# Editing a minibinder against a PemK-like protein

The target is a PemK-like protein: MIKGKVVLLPFPFDDLSVAKVRPAVCLTEPIGSYNHVVLAFITSQIPPDILETDFVLDARRADFTLTGLKVSSALRLHRLMTVTTSLIRCELGELSSSMKEEVDKRLRNLFEL

The starting binder has 89 residues: DEERLRRLFRLQDALSDFFLEMRRTFRGDRRELVRAYLSLQLAFARHPENRAAIRAALRRFLDLAEERSPDGGSAEYFARIIRLFAELQ

Computed backbone of the complex, before any changes:
Amino acid sequence: MIKGKVVLLPFPFDDLSVAKVRPAVCLTEPIGSYNHVVLAFITSQIPPDILETDFVLDARRADFTLTGLKVSSALRLHRLMTVTTSLIRCELGELSSSMKEEVDKRLRNLFEL
Amino acid sequence: DEERLRRLFRLQDALSDFFLEMRRTFRGDRRELVRAYLSLQLAFARHPENRAAIRAALRRFLDLAEERSPDGGSAEYFARIIRLFAELQ
């Protein structure tokens, strides 16, 4: 079960001087015979213009350590990416039940369900 | 291939930007827009090497967005997305 996991995957920048991995949350289980997943990226550089559909993962939350993240971060749910699961380098942790509820609420808002 | 991955991320990032803009400005049934966008993501997931299937899903999403936002504000998004899709190959 990969849905709700916090994972690391490569995130190539336009500026090739910085090749890094980035954390993301898996929003689905694997889809199709090519095992693709829809995910949303996490950034530790929290944007000044937080959107209603962003979810701030505050390091002060009691459940923060479950994520495997080290600092407060933003989950940007409108930044959906569909990639093969073979790009996942490792699993850092997972969202708590409470965090999953917040993500579901924001996804419903994003898609007006 | 790292270069292909970079091109894919640029394309999907541009699609995310456009979806968010269209969600804000779309004149019509937004569920239709959401359905078209999710169908495109499903095409990437189920048929990742089928360029024709992805292009068809992309065309439907862009056509719907153009039809329901006729003020011309989407032209730069169209041009960028079309260029990025062409570069993916």

The binder's first helix runs from the target's Phe11 and Pro12, past His78, Arg79 and Met81, to Leu110 and Phe111. Its second helix and the following loop meet the target's Glu112, Phe111, Thr82, Ile31, Tyr34 and His36.

All structures and binding effects here are computed predictions, not experimental findings. Each round edits the template, meaning the best binder so far.

## Round 1

Could p.Arg10Ile with p.Phe19Leu weaken the interaction? Yes, it likely does, so the template stays.

On the first helix, Ile10 gains a contact with target Phe13, but Leu19 loses the hold Phe19 had on target Leu110 and Phe111. Leucine may be too short to replace the ring.

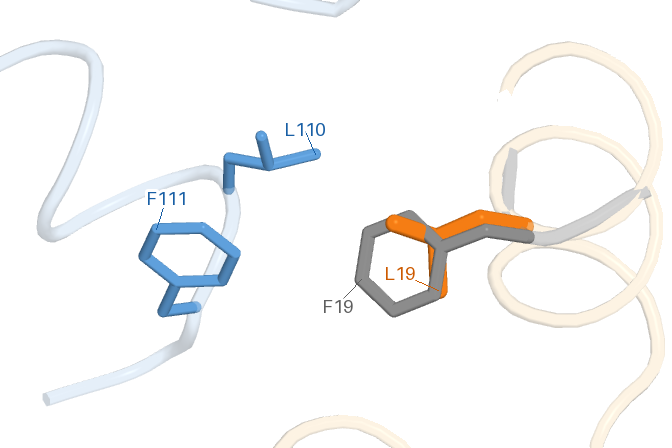
The p.Phe19Leu edit beside target Leu110 and Phe111, with the old side chain gray, the new one orange and target residues blue. Here and below, any dashes link polar atoms that lie close in one sampled model; the text goes by what most predictions agree on, which may be fewer bonds.

## Round 2

After p.Gln12Asn, p.Arg23Lys and p.Gln41Ile, how well does the binder bind? Probably about as well as before, and the template is unchanged.

Like arginine, Lys23 hydrogen-bonds to the backbone of target Asn109 and Leu110, and it adds a salt bridge to target Glu112. Asn12 still touches target Met81, while Ile41 meets target Val38 and Leu80. These replacements seem to cover the old roles.

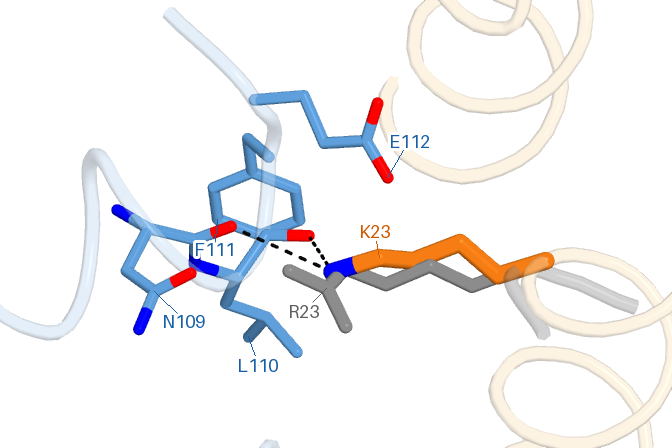
The p.Arg23Lys edit with target Asn109, Leu110 and Glu112.

## Round 3

Does the variant with p.Arg30Lys and p.Ala45Ser bind less well than the template? Yes, it is predicted to, and it is dropped.

On the second helix, Lys30 still touches target Glu112 but loses the salt bridge. Ser45 stays against target Ile31 and adds a backbone hydrogen bond to target His36. Either the lost charge pairing or a hydroxyl beside a greasy residue could be responsible.

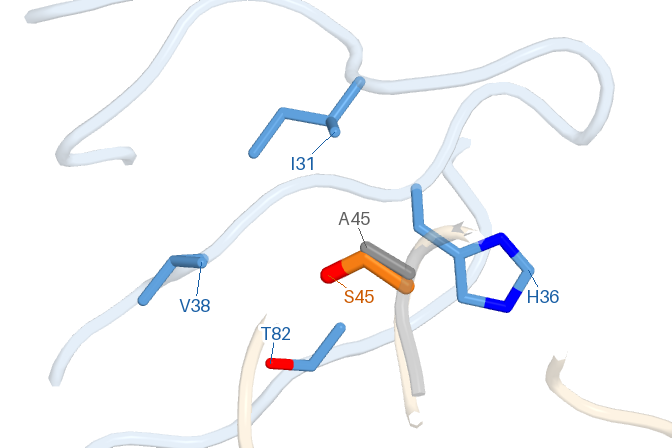
The p.Ala45Ser edit with target Ile31 and His36.

## Round 4

Is it true that p.Arg23Met, p.Val34Met and p.Phe44His would impair recognition of the target? Yes, recognition is expected to suffer, so none is kept.

Met23 cannot make arginine's hydrogen bonds to target Asn109 and Leu110. The binder shifts, its Phe19 leaving target Leu110 and Phe111. Met34 touches target Leu110 instead of Phe111, and His44 stays on target Thr82. The missing bonds may have held the first helix in place.

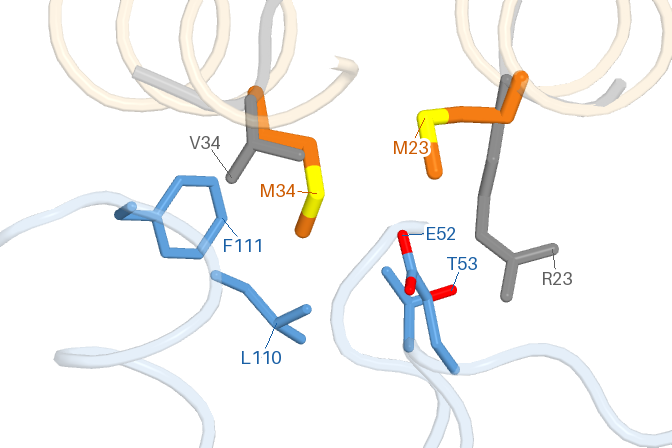
The p.Arg23Met and p.Val34Met edits with target Glu52, Thr53, Leu110 and Phe111, the old binder overlaid on the new pose.

## Round 5

Do p.Phe9Trp and p.Arg23Tyr reduce affinity? Yes, predicted affinity falls sharply, and both are discarded.

The variant cannot be placed reliably, so its contacts are unknown. Tryptophan may crowd Phe9's seat among target Phe11, Pro12, Phe41 and Val83, while Tyr23 lacks arginine's charge and flexibility.

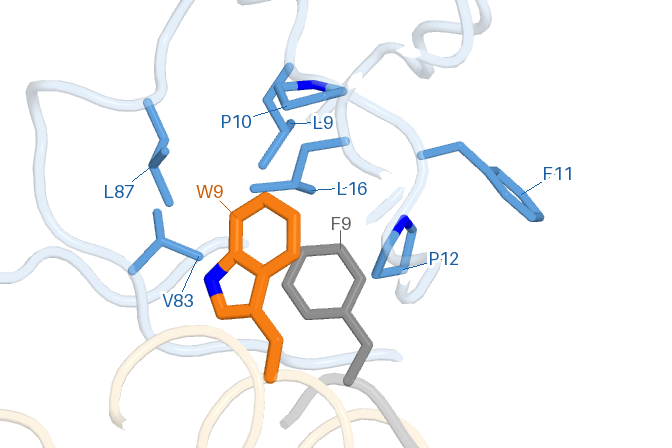
The p.Phe9Trp edit with target Phe11, Pro12 and Val83.

## Round 6

Could p.Arg10Asn, p.Gln12Leu and p.Pro48Tyr weaken the interaction? Yes, probably by a lot, so the template stands.

No dependable arrangement emerges. In the template, Arg10 has no steady partner, Gln12 lies against target Met81, and Pro48 rests on target Tyr34 and His36. Removing proline might loosen the binder's loop, though its effect is not isolated.

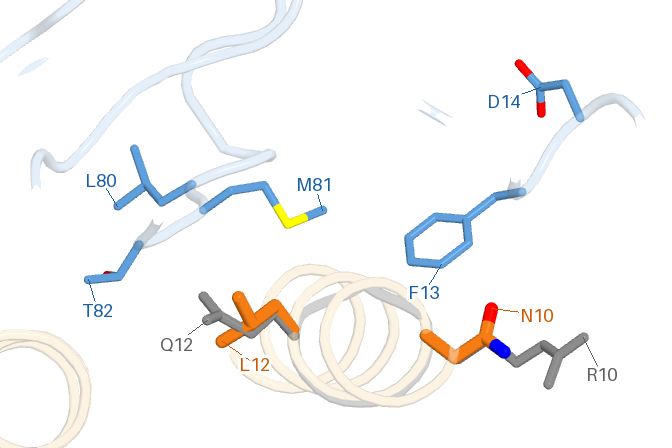
The p.Gln12Leu and p.Arg10Asn edits with target Phe13 and Met81.

## Round 7

After p.Leu5Met, p.Arg30Phe and p.Ala45Phe, how well does the binder bind? Probably far less well, and the edits are dropped.

Its position becomes uncertain. Leu5 had touched target Pro10, Pro12 and Leu87. Phe30 cannot keep the salt bridge to target Glu112, and Phe45 may be too bulky for alanine's place against target Ile31.

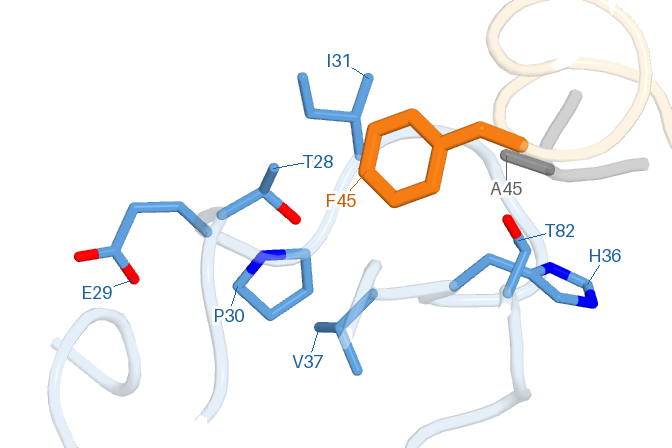
The p.Ala45Phe edit with target Ile31, His36 and Thr82.

## Round 8

Does the variant with p.Arg30Asn, p.Leu38Met and p.Pro48Leu bind less well than the template? Yes, far less well in the prediction, so it is set aside.

Without a trustworthy complex, only the old contacts offer clues. The edits remove the charge facing target Glu112, alter a side chain on target Phe111, and replace the rigid ring against target Tyr34 and His36.

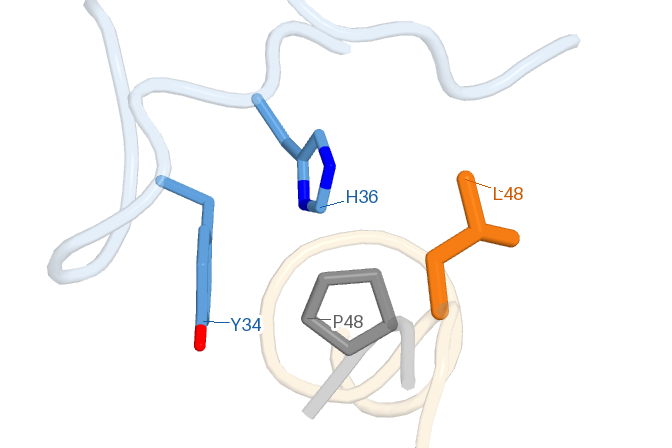
The p.Pro48Leu edit with target Tyr34 and His36.

## Round 9

Would p.Leu42Tyr and p.Arg46His impair recognition? Yes, they are expected to, and neither is kept.

Leu42 only grazed target Ile31, and Tyr42 finds no stable partner. His46 touches target Ile31 as arginine did. Elsewhere, binder Phe9 trades target Phe41 for Met81. These small changes do not clearly explain the result.

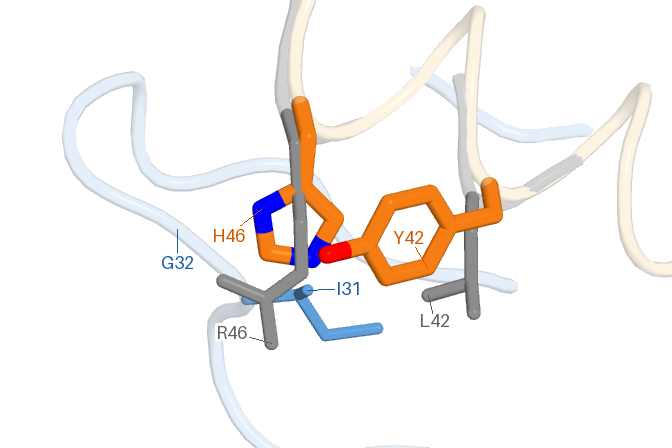
The p.Arg46His and p.Leu42Tyr edits with target Ile31 and Gly32.

## Round 10

Do p.Phe9Leu, p.Asp17Glu and p.Leu42Met reduce affinity? Yes, computed affinity drops, so the template remains.

Leu9 retains target Pro12 but loses target Phe11, Phe41 and Val83. Glu17, despite having the same charge, loses aspartate's salt bridge to target Arg79. Met42's closer contact with target Ile31 apparently cannot compensate.

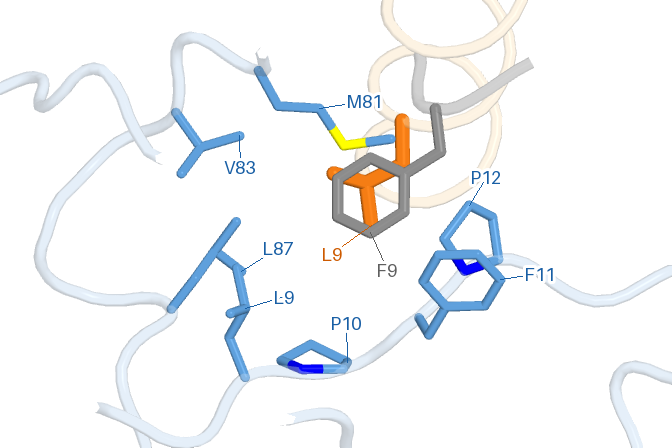
The p.Phe9Leu edit with target Phe11, Pro12 and Val83.

## Round 11

Could p.Asp17Glu, p.Arg23Asp and p.Ala45Arg weaken the interaction? Yes, likely severely, and all are discarded.

How this variant sits is unresolved. Asp23 would bring negative charge near the target backbone oxygens that arginine bonded to, Arg45 may crowd target Ile31, and Glu17 may disturb the pairing with target Arg79.

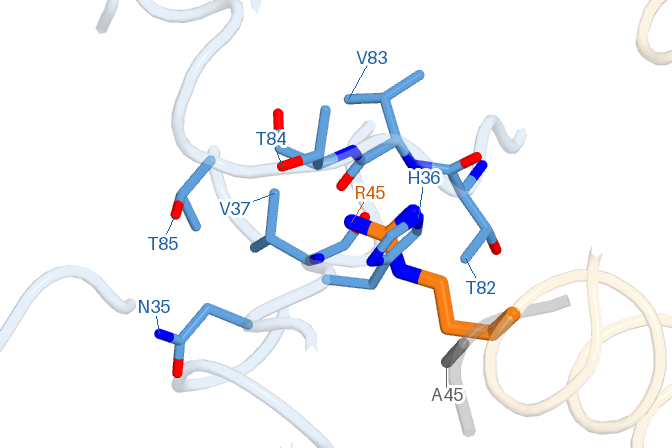
The p.Ala45Arg edit with target His36 and Thr82, the variant overlaid on the template's pose.

## Round 12

After p.Arg6Phe, p.Arg23Thr and p.Arg30Tyr, how well does the binder bind? Probably much less well, so the template holds.

No credible placement is found. Arg6 had leaned on target Pro12, while Arg23 and Arg30 made polar bonds to target Asn109, Leu110 and Glu112. Losing positive charge beside the target's acidic tail plausibly hurts.

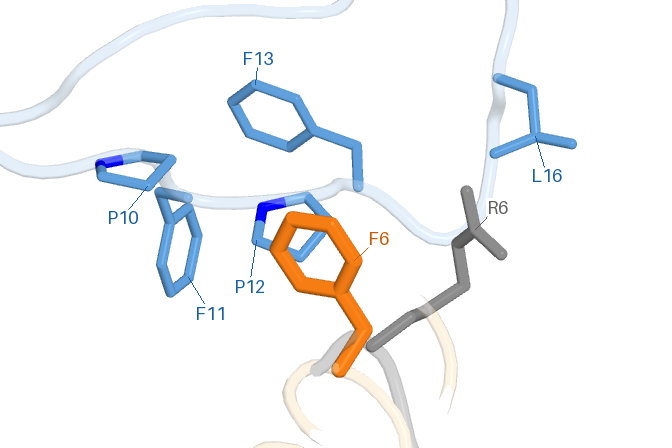
The p.Arg6Phe edit with target Pro12 and Phe13, the variant overlaid on the template's pose.

## Round 13

Does the variant with p.Phe19Ser and p.Leu20Tyr bind less well than the template? Yes, modelled binding is much weaker, and it is dropped.

The new contacts cannot be determined. Small, polar serine probably leaves target Leu110 and Phe111 uncovered, while tyrosine may fit less neatly than leucine against target His78.

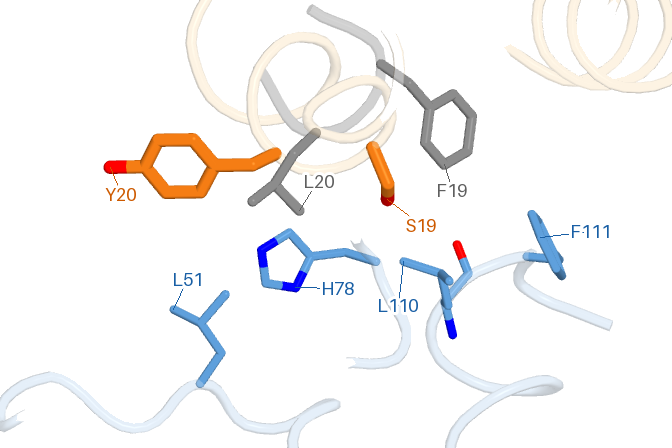
The p.Phe19Ser and p.Leu20Tyr edits with target His78, Leu110 and Phe111, the variant overlaid on the template's pose.

## Round 14

Is it true that p.Gln41Ile and p.Glu49Arg would impair recognition? No, recognition is predicted to improve, and this variant becomes the template.

Ile41 exchanges glutamine's hydrogen bond to target Thr82 for hydrophobic contact with target Val38. In the loop, Arg49 lies against target Tyr34, where glutamate had no steady partner. Binder Tyr37 also reaches target Phe111. Added packing may explain the gain, but Ile41 was also in the neutral round 2, and neither edit is tested alone.

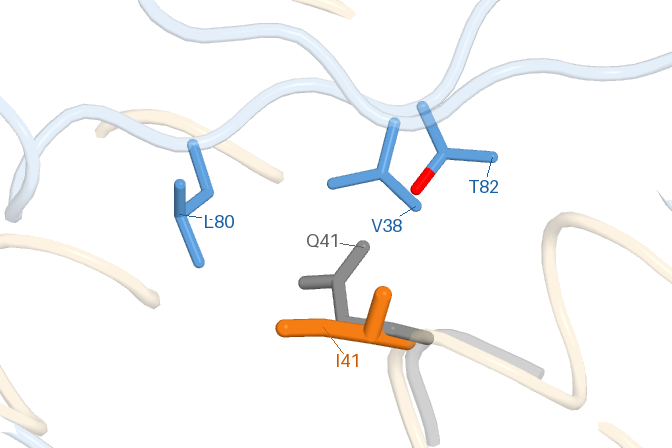
The p.Gln41Ile edit with target Val38, Leu80 and Thr82.

## Round 15

Do p.Leu8Ile, p.Arg23His and p.Pro48Gly reduce affinity? Yes, predicted affinity falls steeply, so the round 14 template stays.

His23 touches target Leu110 but makes none of arginine's hydrogen bonds. Gly48 loses target His36 and only brushes target Tyr34. Both losses seem more important than the change at binder position 8, which scarcely reached the target before.

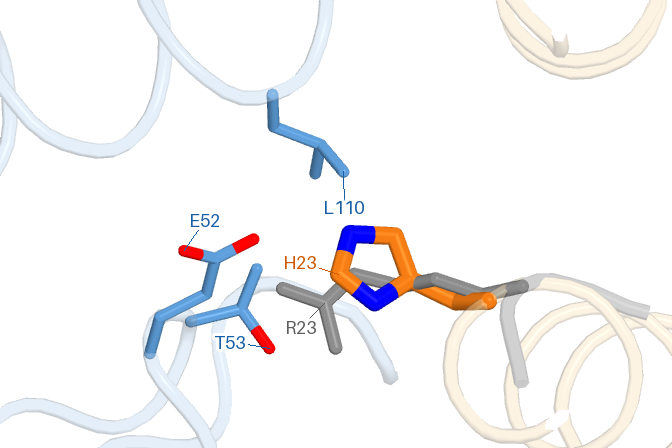
The p.Arg23His edit with target Glu52, Thr53 and Leu110, the old binder overlaid on the new pose.

## Round 16

Could p.Leu8Ser, p.Leu20Asn and p.Ala45Asp weaken the interaction? Yes, likely by a wide margin, and none is kept.

Ser8 has no steady contact, while Asn20 and Asp45 gain backbone hydrogen bonds with target His78 and His36, respectively. However, binder Phe19 loses target Phe111, and binder Arg23 loses its bonds to target Asn109. Burying polar groups in formerly nonpolar positions may cost more than the new bonds repay.

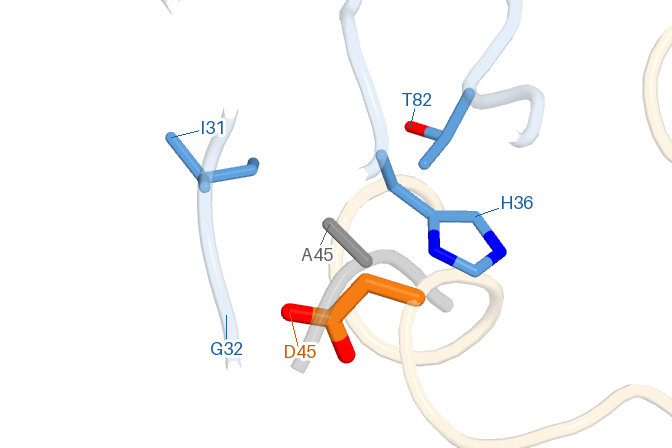
The p.Ala45Asp edit with target Ile31 and His36.

## Round 17

After p.Asp13Val, p.Phe19Tyr and p.Val34Gly, how well does the binder bind? Probably better than before, and all three are adopted.

Tyr19 keeps a ring against target Leu110 and adds a hydrogen bond to its backbone. Val13 rests against target Arg79 in place of a salt bridge, while binder Asp17 still pairs with that charge. Gly34 nearly gives up target Phe111, and binder Gln12 gains hydrogen bonding to target Thr82. Tyrosine's hydroxyl is a plausible contributor, but the credit cannot be divided.

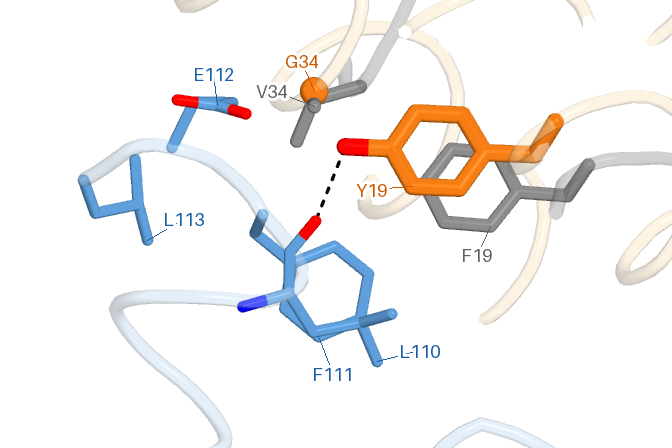
The p.Phe19Tyr and p.Val34Gly edits with target Leu110 and Phe111.

## What this target wants

The best design comes from round 17 and is predicted to bind far better than the start. It carries p.Asp13Val, p.Phe19Tyr, p.Val34Gly, p.Gln41Ile and p.Glu49Arg.

Its sequence is: DEERLRRLFRLQVALSDFYLEMRRTFRGDRRELGRAYLSLILAFARHPRNRAAIRAALRRFLDLAEERSPDGGSAEYFARIIRLFAELQ

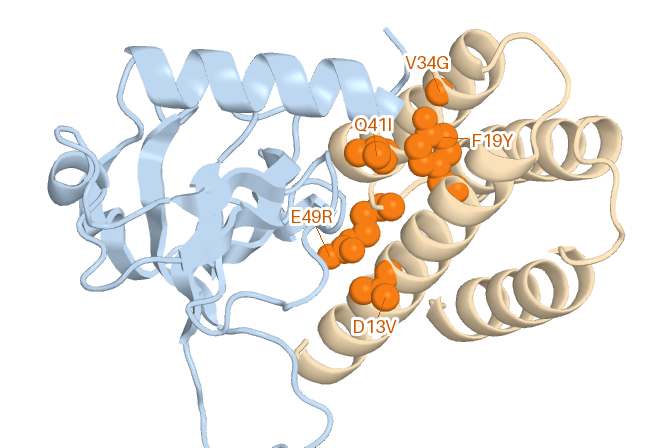
The final complex, with the target pale blue, the binder pale orange and side chains that differ from the start as orange spheres.

Because edits always come in groups, preferences at single positions are inferences. On the binder's first helix, the predictions favor phenylalanine at 9 against target Phe11 and Pro12, and aspartate at 17 paired with target Arg79. They also favor an aromatic ring at 19 on target Leu110, and a long, positive hydrogen-bond donor at 23 for the backbone of target Asn109 and Leu110.

Along the second helix and loop, they favor arginine at 30 near target Glu112, isoleucine at 41 on target Val38, and small, nonpolar alanine at 45 against target Ile31. Proline at 48 and arginine at 49 cover target Tyr34.

The predictions argue against shrinking the rings at 9 or 19, removing positive charge at 23 or 30, adding bulk or polarity at 45, and replacing proline at 48.